This target poses a problem of mixed chemistry. The site on thioredoxin, here from Silanimonas sp., joins a greasy patch to a charged rim, so a binder must bury nonpolar side chains in one place and satisfy charge in another. Every structure and outcome described here is a model's prediction, not a laboratory measurement.

Target, thioredoxin: MGAIRHLDDRDLPAALAESRGPVLVDFHATWCGPCRSLAPSLDALASETGEQLAVIKVDIDQAPAAANAFGVRSVPTLVLLDGGSVRDVRVGLQSLAQLRSWVGCVLPPSAMARA

Starting binder, a nanobody numbered sequentially along its chain: DVQLVESGGGVVQPGGSLRLSCVASGYTGDLLQLGWYRQAPGKEREKVAHILGGTYKDYADSAKGRFTISRDESKNTVYLQMNSLRPEDTAAYYCRAVTLEGFVEYWGQGTLVTVSS

On the target, Leu12, Pro13, Leu16, Ala66, Ala69 and Phe70 offer nonpolar surface, as do Val86 and Val89 on a neighboring strand. Arg73 and Asp88 bring opposite charges. In the starting binder, Phe103 of CDR3 covers much of the helical patch, Leu32 (CDR1) and Leu52 (CDR2) meet Phe70, and Leu100 (CDR3) rests on Leu16. The side chain of Gln33 hydrogen-bonds to the backbone of Ala69, and Arg96 hydrogen-bonds to Asn68.

Each step is compared with the reference, the best design so far. Replacements are carried forward only when predicted affinity rises; otherwise the reference stands.

## Step 1: positions 32, 52 and 102

The replacements are phenylalanine in place of Leu32, glycine in place of Leu52, and isoleucine in place of Gly102. Predicted affinity falls sharply. Leu32 covers the target's Ala69 and Phe70, Leu52 covers Phe70 and Val86, and Gly102 only grazes Pro13. With the changes, the model finds no placement it trusts. A likely contributor is glycine at 52, which has no side chain to cover the nonpolar surface.

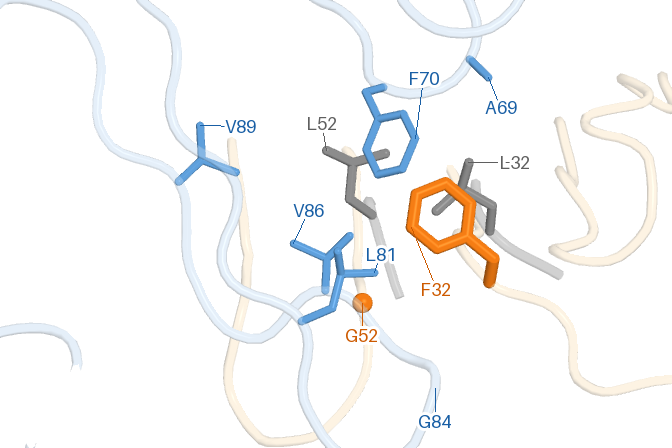
Close-up of phenylalanine in place of Leu32 and glycine in place of Leu52, old side chains gray, new ones orange, and target residues including Ala69, Phe70 and Val86 blue. The close-ups each come from a single predicted structure, whose polar contacts are dashed; only those that persist from model to model count as bonds in the text.

## Step 2: positions 53, 102 and 103

Here come valine in place of Gly53, proline in place of Gly102, and isoleucine in place of Phe103. Computed binding goes down sharply, and again no reliable pose emerges. Phe103 had touched Leu12, Pro13, Ala66, Ala69 and Phe70 on the target; the two glycines made only marginal contact. Isoleucine is nonpolar but lacks the aromatic ring, which may matter here, though the three changes cannot be separated.

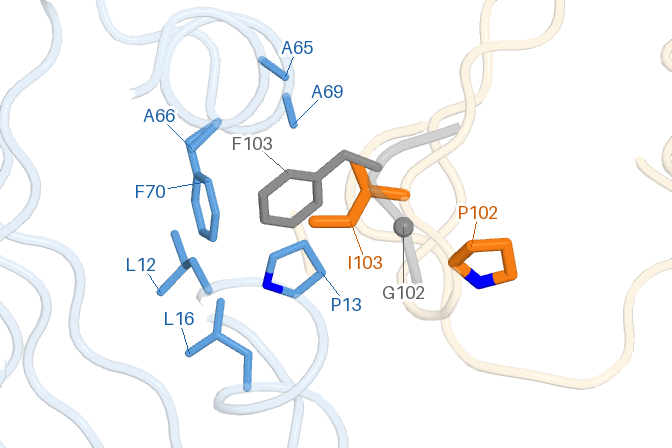
Close-up of isoleucine in place of Phe103 and proline in place of Gly102, laid onto the earlier pose, near target Leu12, Pro13, Ala69 and Phe70.

## Step 3: positions 50, 100 and 101

Tryptophan in place of His50, methionine in place of Leu100 and tyrosine in place of Glu101 are tried together. The result is a large drop in predicted affinity, with no dependable placement. His50 lightly touches the target's Phe70 and Gly71, Leu100 covers Leu16, and Glu101 has no steady partner. Tryptophan's much greater size at 50 may be hard to accommodate, but nothing isolates it.

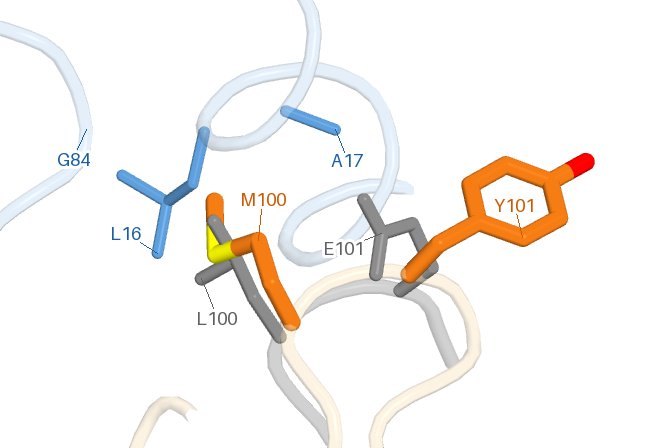
Close-up of methionine in place of Leu100 and tyrosine in place of Glu101, laid onto the earlier pose, near target Leu16, Ala17 and Gly84.

## Step 4: positions 32 and 58

Isoleucine in place of Leu32 joins tyrosine in place of Asp58. Predicted affinity falls, though less drastically than in the steps above. The binder settles in a different pose: Ile32 keeps Phe70 but loses Ala69, while Tyr58, where Asp58 had no steady contact, now lies against the target's Arg20. The shift suggests that the new contact does not repay the old arrangement.

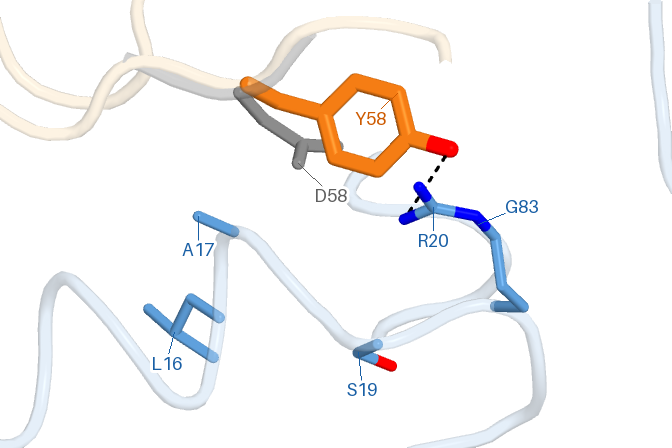
Close-up of tyrosine in place of Asp58, with the old binder laid onto the new pose, near target Arg20 and Leu16.

## Step 5: positions 53, 56 and 100

The set is asparagine in place of Gly53, serine in place of Tyr56, and arginine in place of Leu100. Computed binding drops sharply and the pose is no longer trustworthy. Tyr56 had covered the target's Val89, and Leu100 its Leu16; Gly53 merely skimmed Val86. Arginine at 100 sets a positive charge where a nonpolar side chain met leucine, a plausible cost.

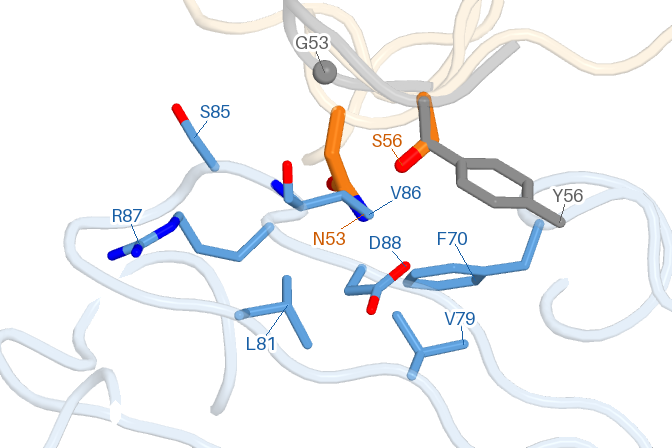
Close-up of serine in place of Tyr56 and asparagine in place of Gly53, laid onto the earlier pose, near target Val86, Asp88 and Val89.

## Step 6: positions 55, 101 and 103

Leucine in place of Thr55, valine in place of Glu101 and tyrosine in place of Phe103 make up this step. Predicted affinity falls plainly. The pose changes: Tyr103 leaves the helical patch for the target's Val89, and Leu55 trades slight contact with Val86 and Arg87 for slight contact with Ala65 and Ala69. Position 101 has no steady contact either way. The hydroxyl that tyrosine adds may suit this nonpolar patch poorly.

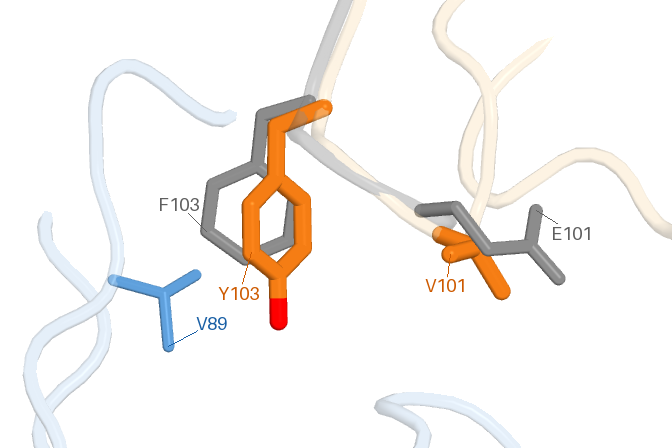
Close-up of tyrosine in place of Phe103 and valine in place of Glu101, with the old binder laid onto the new pose, near target Val89.

## Step 7: positions 30, 56 and 58

Serine in place of Asp30, serine in place of Tyr56 and tyrosine in place of Asp58 are combined. Predicted affinity rises, and all three enter the reference. Tyr58 now hydrogen-bonds to the target's Arg73 and lies against it, where Asp58 had no steady contact. Ser56 still reaches Val89, Ser30 touches nothing steadily, and the Gln33 side chain gains a hydrogen bond to the backbone of Asn68. Tyrosine's ring and hydroxyl plausibly suit arginine, but the gain belongs to the set.

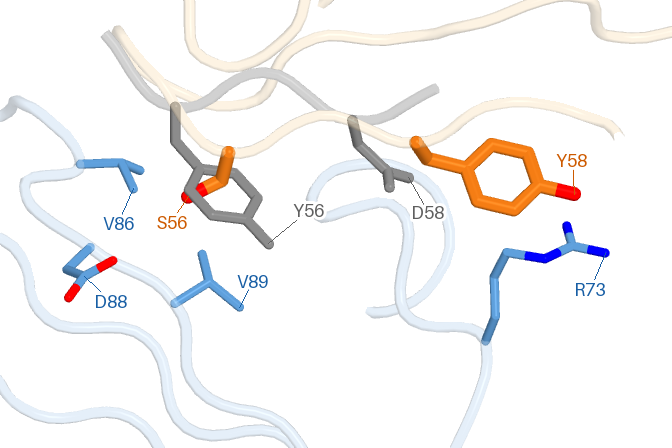
Close-up of serine in place of Tyr56 and tyrosine in place of Asp58, near target Arg73, Val86, Asp88 and Val89.

## Step 8: positions 52, 55 and 57

Next are isoleucine in place of Leu52, arginine in place of Thr55, and threonine in place of Lys57. Computed binding stays about level, so none is kept. Ile52 covers the same Phe70 and Val86 as leucine did. Arg55 forms a salt bridge with the target's Asp88, where Thr55 only skimmed Arg87, and position 57 makes no steady contact before or after. The contacts do not show why the new charge pair brings no net gain.

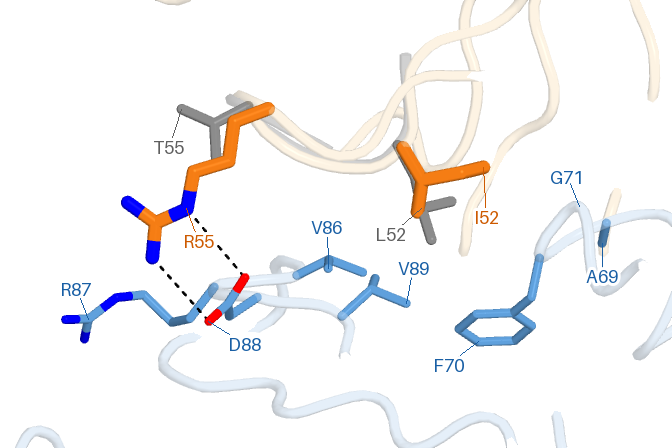
Close-up of isoleucine in place of Leu52 and arginine in place of Thr55, near target Phe70, Val86 and Asp88.

## Step 9: positions 32, 52 and 55

Isoleucine in place of Leu32, isoleucine in place of Leu52 and arginine in place of Thr55 go in together. Predicted affinity rises, and all three join the reference. Ile32 holds Ala69 and Phe70, Ile52 adds Val89 to Phe70 and Val86, and Arg55 again pairs with Asp88. Ser30's side chain gains a hydrogen bond to the backbone of the target's Gly84. Step 8 shared two of these replacements, but this one both adds Ile32 and keeps Lys57, so neither difference can claim the gain.

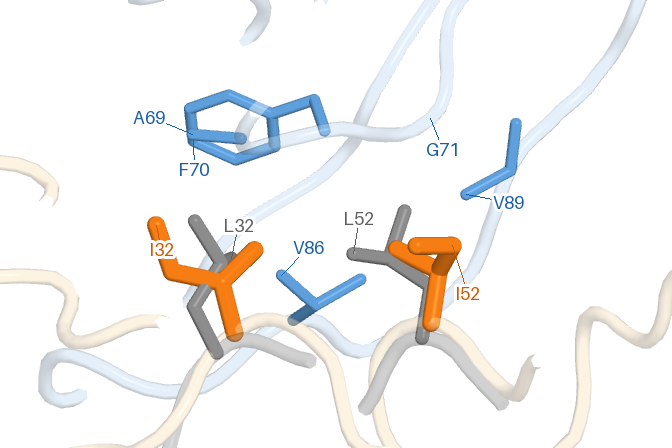
Close-up of isoleucine in place of Leu52 and isoleucine in place of Leu32, near target Ala69, Phe70, Val86 and Val89.

## Step 10: positions 53, 100 and 103

This step tests threonine in place of Gly53, glutamine in place of Leu100, and leucine in place of Phe103. Predicted affinity falls sharply, with no credible pose. Leu100 had covered the target's Leu16 and Gly84, and Phe103 a broad patch from Leu12 to Phe70; Gly53 lightly touched Val86. Polar glutamine is probably a poor match for Leu16.

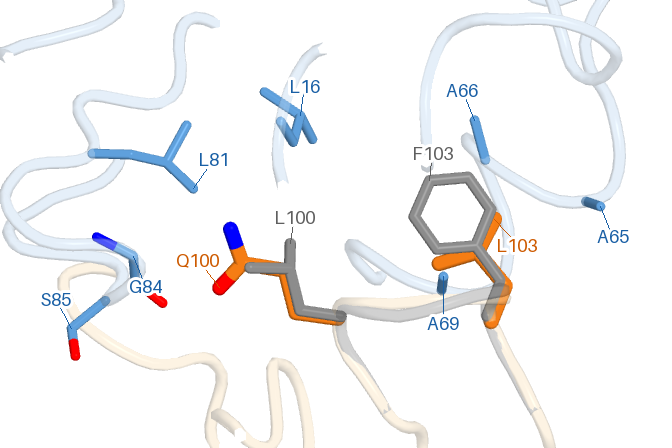
Close-up of leucine in place of Phe103 and glutamine in place of Leu100, laid onto the earlier pose, near target Leu16, Ala66 and Ala69.

## Step 11: positions 58 and 102

Arginine in place of Tyr58 accompanies glutamate in place of Gly102. Computed binding goes down by a wide margin. Tyr58's hydrogen bond and packing with the target's Arg73 disappear, and Arg58 only skims Val89 and Val91. Glu102 grazes Pro13 much as glycine did. Two positive charges repel, which may be why Arg58 does not take up tyrosine's partner.

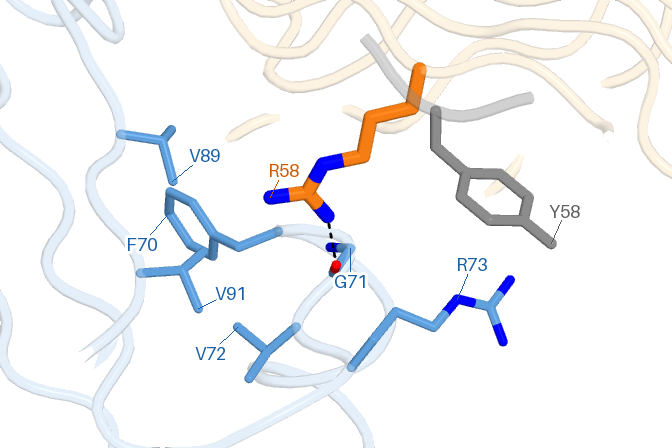
Close-up of arginine in place of Tyr58, near target Arg73, Val89 and Val91.

## Step 12: positions 29 and 34

Serine in place of Gly29 and methionine in place of Leu34 both fall in CDR1. Predicted affinity rises, and both are carried forward. Neither position has a steady contact with the target before or after, so the contacts do not explain the gain. An indirect effect within the binder is possible, but nothing here demonstrates one.

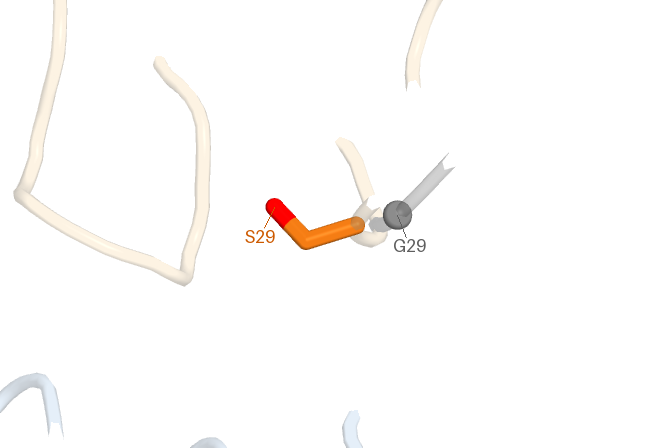
Close-up of serine in place of Gly29, with no target residue close enough to be drawn.

## Step 13: positions 32, 52 and 58

Leucine in place of Ile32, leucine in place of Ile52 and aspartate in place of Tyr58 are made at once. The outcome is a large fall in predicted affinity. Leu32 loses the target's Val86, and Leu52 loses Val89. Asp58 does form a salt bridge with Arg73, replacing tyrosine's packing, but Ser30 and Gln33 lose their hydrogen bonds to the backbones of Gly84 and Asn68. One charge pair apparently does not make up for these combined losses.

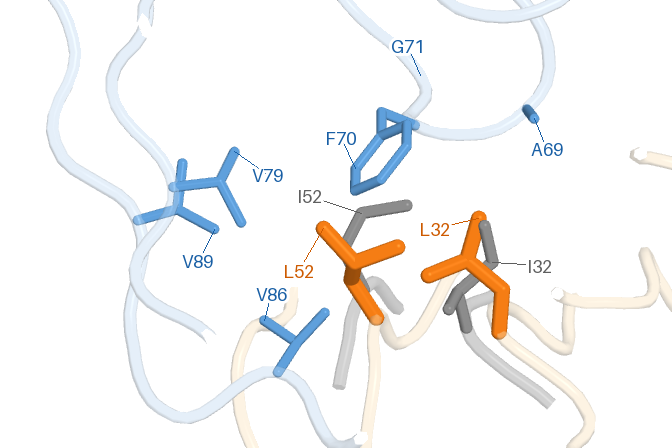
Close-up of leucine in place of Ile52 and leucine in place of Ile32, near target Ala69, Phe70, Val86 and Val89.

## Step 14: positions 32, 55 and 103

The trio is tryptophan in place of Ile32, histidine in place of Arg55, and valine in place of Phe103. Computed binding drops sharply, and the model commits to no pose. At stake are Ile32's contacts with the target's Ala69, Phe70 and Val86, Arg55's salt bridge with Asp88, and Phe103's broad nonpolar contact. Valine is much smaller than phenylalanine and has no ring, so it probably covers less of that patch.

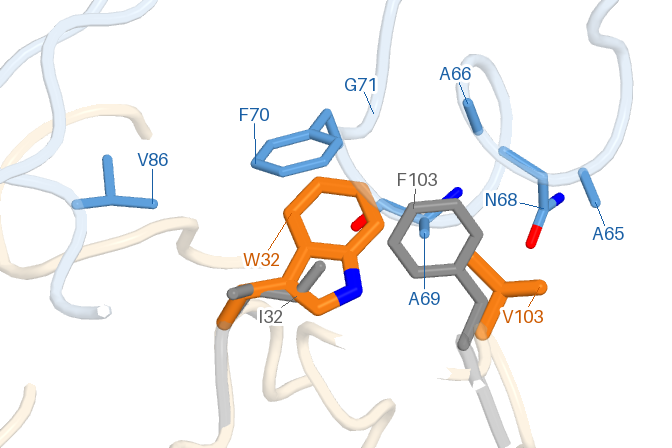
Close-up of valine in place of Phe103 and tryptophan in place of Ile32, laid onto the earlier pose, near target Ala66, Ala69, Phe70 and Val86.

## Step 15: positions 30 and 32

Aspartate in place of Ser30 is paired with leucine in place of Ile32. Predicted affinity falls sharply. Asp30 hydrogen-bonds to the target's Ser85 instead of the backbone of Gly84, and Leu32 keeps Ala69 and Phe70 but loses Val86. Elsewhere, Ile52 loses Val89 and Leu100 loses Leu16. The new hydrogen bond seems not to offset the nonpolar contact given up.

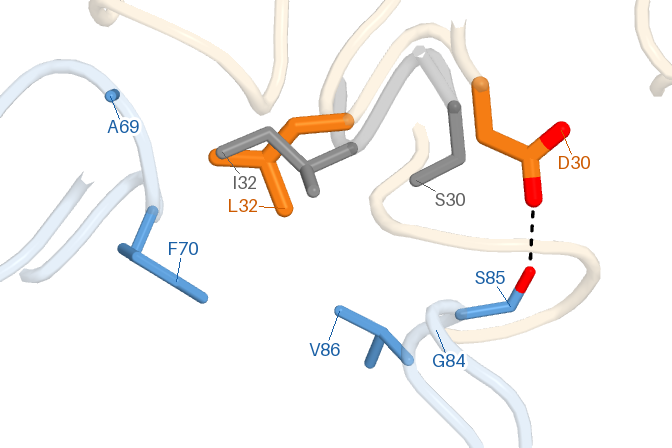
Close-up of leucine in place of Ile32 and aspartate in place of Ser30, near target Phe70, Gly84, Ser85 and Val86.

## Step 16: positions 30, 52 and 56

Phenylalanine in place of Ser30, phenylalanine in place of Ile52 and alanine in place of Ser56 come next. There is a steep decline in computed binding and no convincing placement. Ser30 had bonded to the backbone of the target's Gly84, Ile52 had covered Phe70, Val86 and Val89, and Ser56 had touched Val89. The two phenylalanines are far bulkier than what they replace, which may crowd the interface.

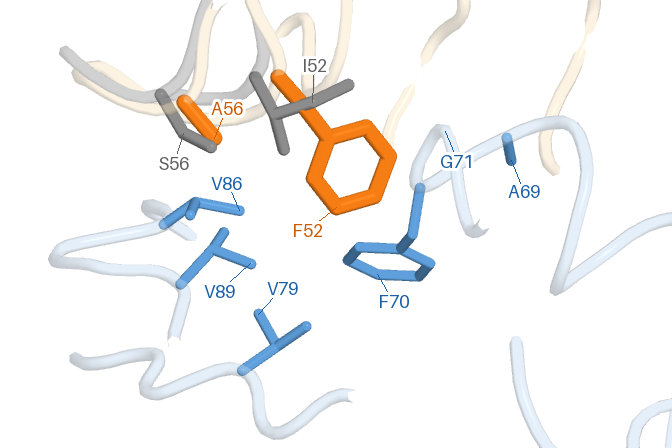
Close-up of phenylalanine in place of Ile52 and alanine in place of Ser56, laid onto the earlier pose, near target Phe70, Val86 and Val89.

## Step 17: positions 52, 55 and 56

Leucine in place of Ile52, threonine in place of Arg55 and tyrosine in place of Ser56 are grouped here. Predicted affinity falls sharply. Leu52 keeps all three of its target neighbors, and Tyr56 still covers Val89. Thr55, however, only skims Arg87 and gives up the salt bridge with Asp88, while Gln33 loses its bond to the backbone of Asn68. The missing charge pair is a reasonable suspect, not a proven cause.

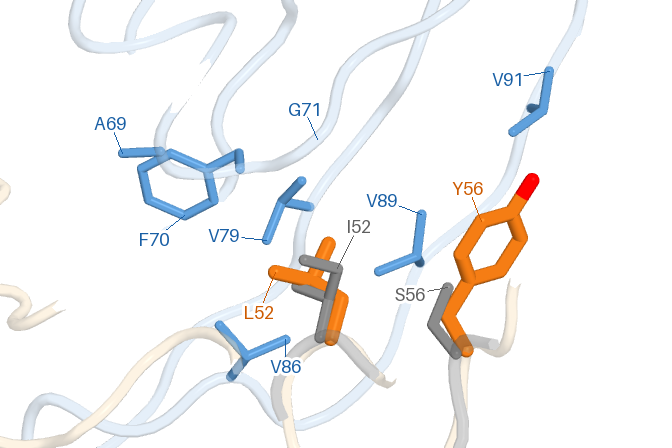
Close-up of leucine in place of Ile52 and tyrosine in place of Ser56, near target Phe70, Val86 and Val89.

## Step 18: positions 53, 58 and 102

Serine in place of Gly53, valine in place of Tyr58 and phenylalanine in place of Gly102 are tested. Computed binding goes down sharply. Val58 still lies against the target's Arg73, Ser53 skims Val86 and Arg87, and Phe102 only grazes Pro13 despite its size. Ile52 loses Val89. Valine has neither ring nor hydroxyl to offer arginine, which may weaken that contact.

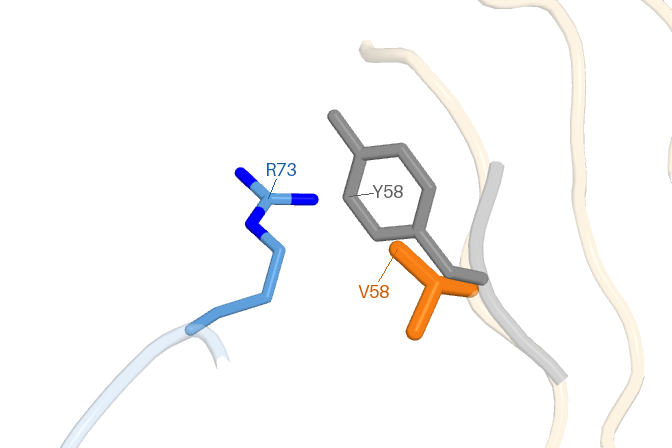
Close-up of valine in place of Tyr58, near target Arg73.

## Step 19: positions 102 and 103

Isoleucine in place of Gly102 goes with glutamate in place of Phe103. Predicted affinity falls sharply, and no pose can be relied on. Phe103 had covered the target's Leu12, Pro13, Ala65, Ala66, Ala69 and Phe70, while Gly102 barely met Pro13. A negative charge is a poor match for so nonpolar a surface, a likely part of the loss.

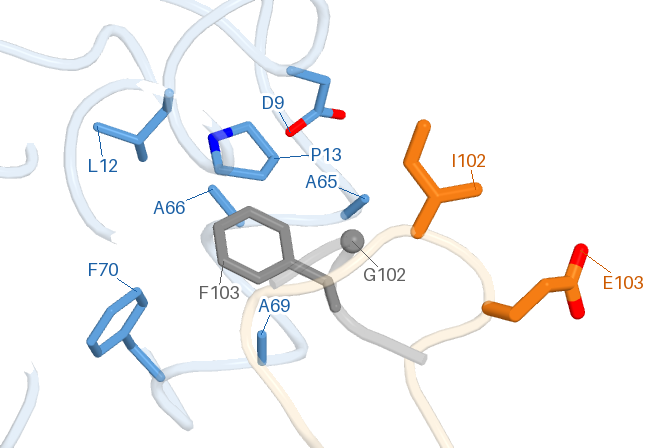
Close-up of glutamate in place of Phe103 and isoleucine in place of Gly102, laid onto the earlier pose, near target Leu12, Pro13, Ala66, Ala69 and Phe70.

## The overall best

The best design is the reference set at step 12. It carries Ser29, Ser30, Ile32, Met34, Ile52, Arg55, Ser56 and Tyr58, and its predicted affinity is far higher than the starting binder's.

Final binder: DVQLVESGGGVVQPGGSLRLSCVASGYTSSLIQMGWYRQAPGKEREKVAHIIGGRSKYYADSAKGRFTISRDESKNTVYLQMNSLRPEDTAAYYCRAVTLEGFVEYWGQGTLVTVSS

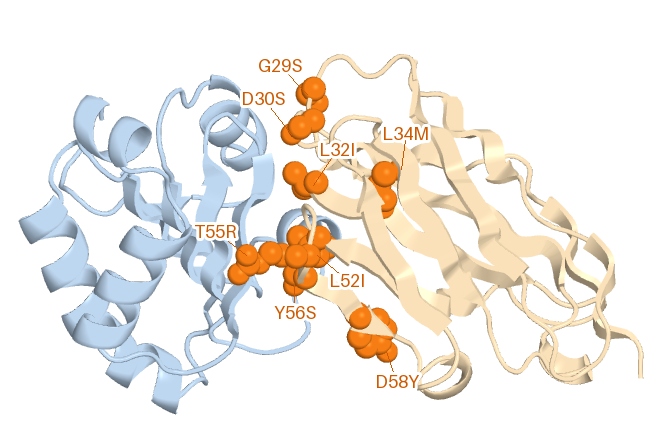
The whole final complex, target pale blue and binder pale orange, with the side chains that differ from the start as orange spheres.

## What this target wants from a binder

The predictions favor a nonpolar core with polar and charged contacts around it. Position 103 carries the broadest contact and favors phenylalanine: isoleucine, tyrosine, leucine, valine and glutamate all appear in sets that fall. Position 100 favors leucine against the target's Leu16, since sets with methionine, arginine or glutamine also fall.

At 32 and 52, isoleucine looks best in the final setting, covering Phe70 and Val86. The preference over leucine is tentative, because isoleucine at 52 brought no gain in step 8 and isoleucine at 32 sat in a losing pair in step 4. Glycine or phenylalanine at 52, and phenylalanine or tryptophan at 32, are best avoided.

Around the core, arginine at 55 can pair with Asp88, though that pair alone does not guarantee a gain. Tyrosine at 58 suits Arg73 once the pose is right; arginine there is a poor prospect, and aspartate's salt bridge did not rescue its set. Small, polar serine is favored at 30, near Gly84, and at 56, near Val89. Gln33 and Arg96 supply hydrogen bonds around Asn68 and Ala69 and were never varied, so their importance is untested.

Glycine is the safer choice at 53 and 102, where every set with a larger side chain falls. Most of these lessons rest on grouped replacements, so they are best treated as leads to test one at a time.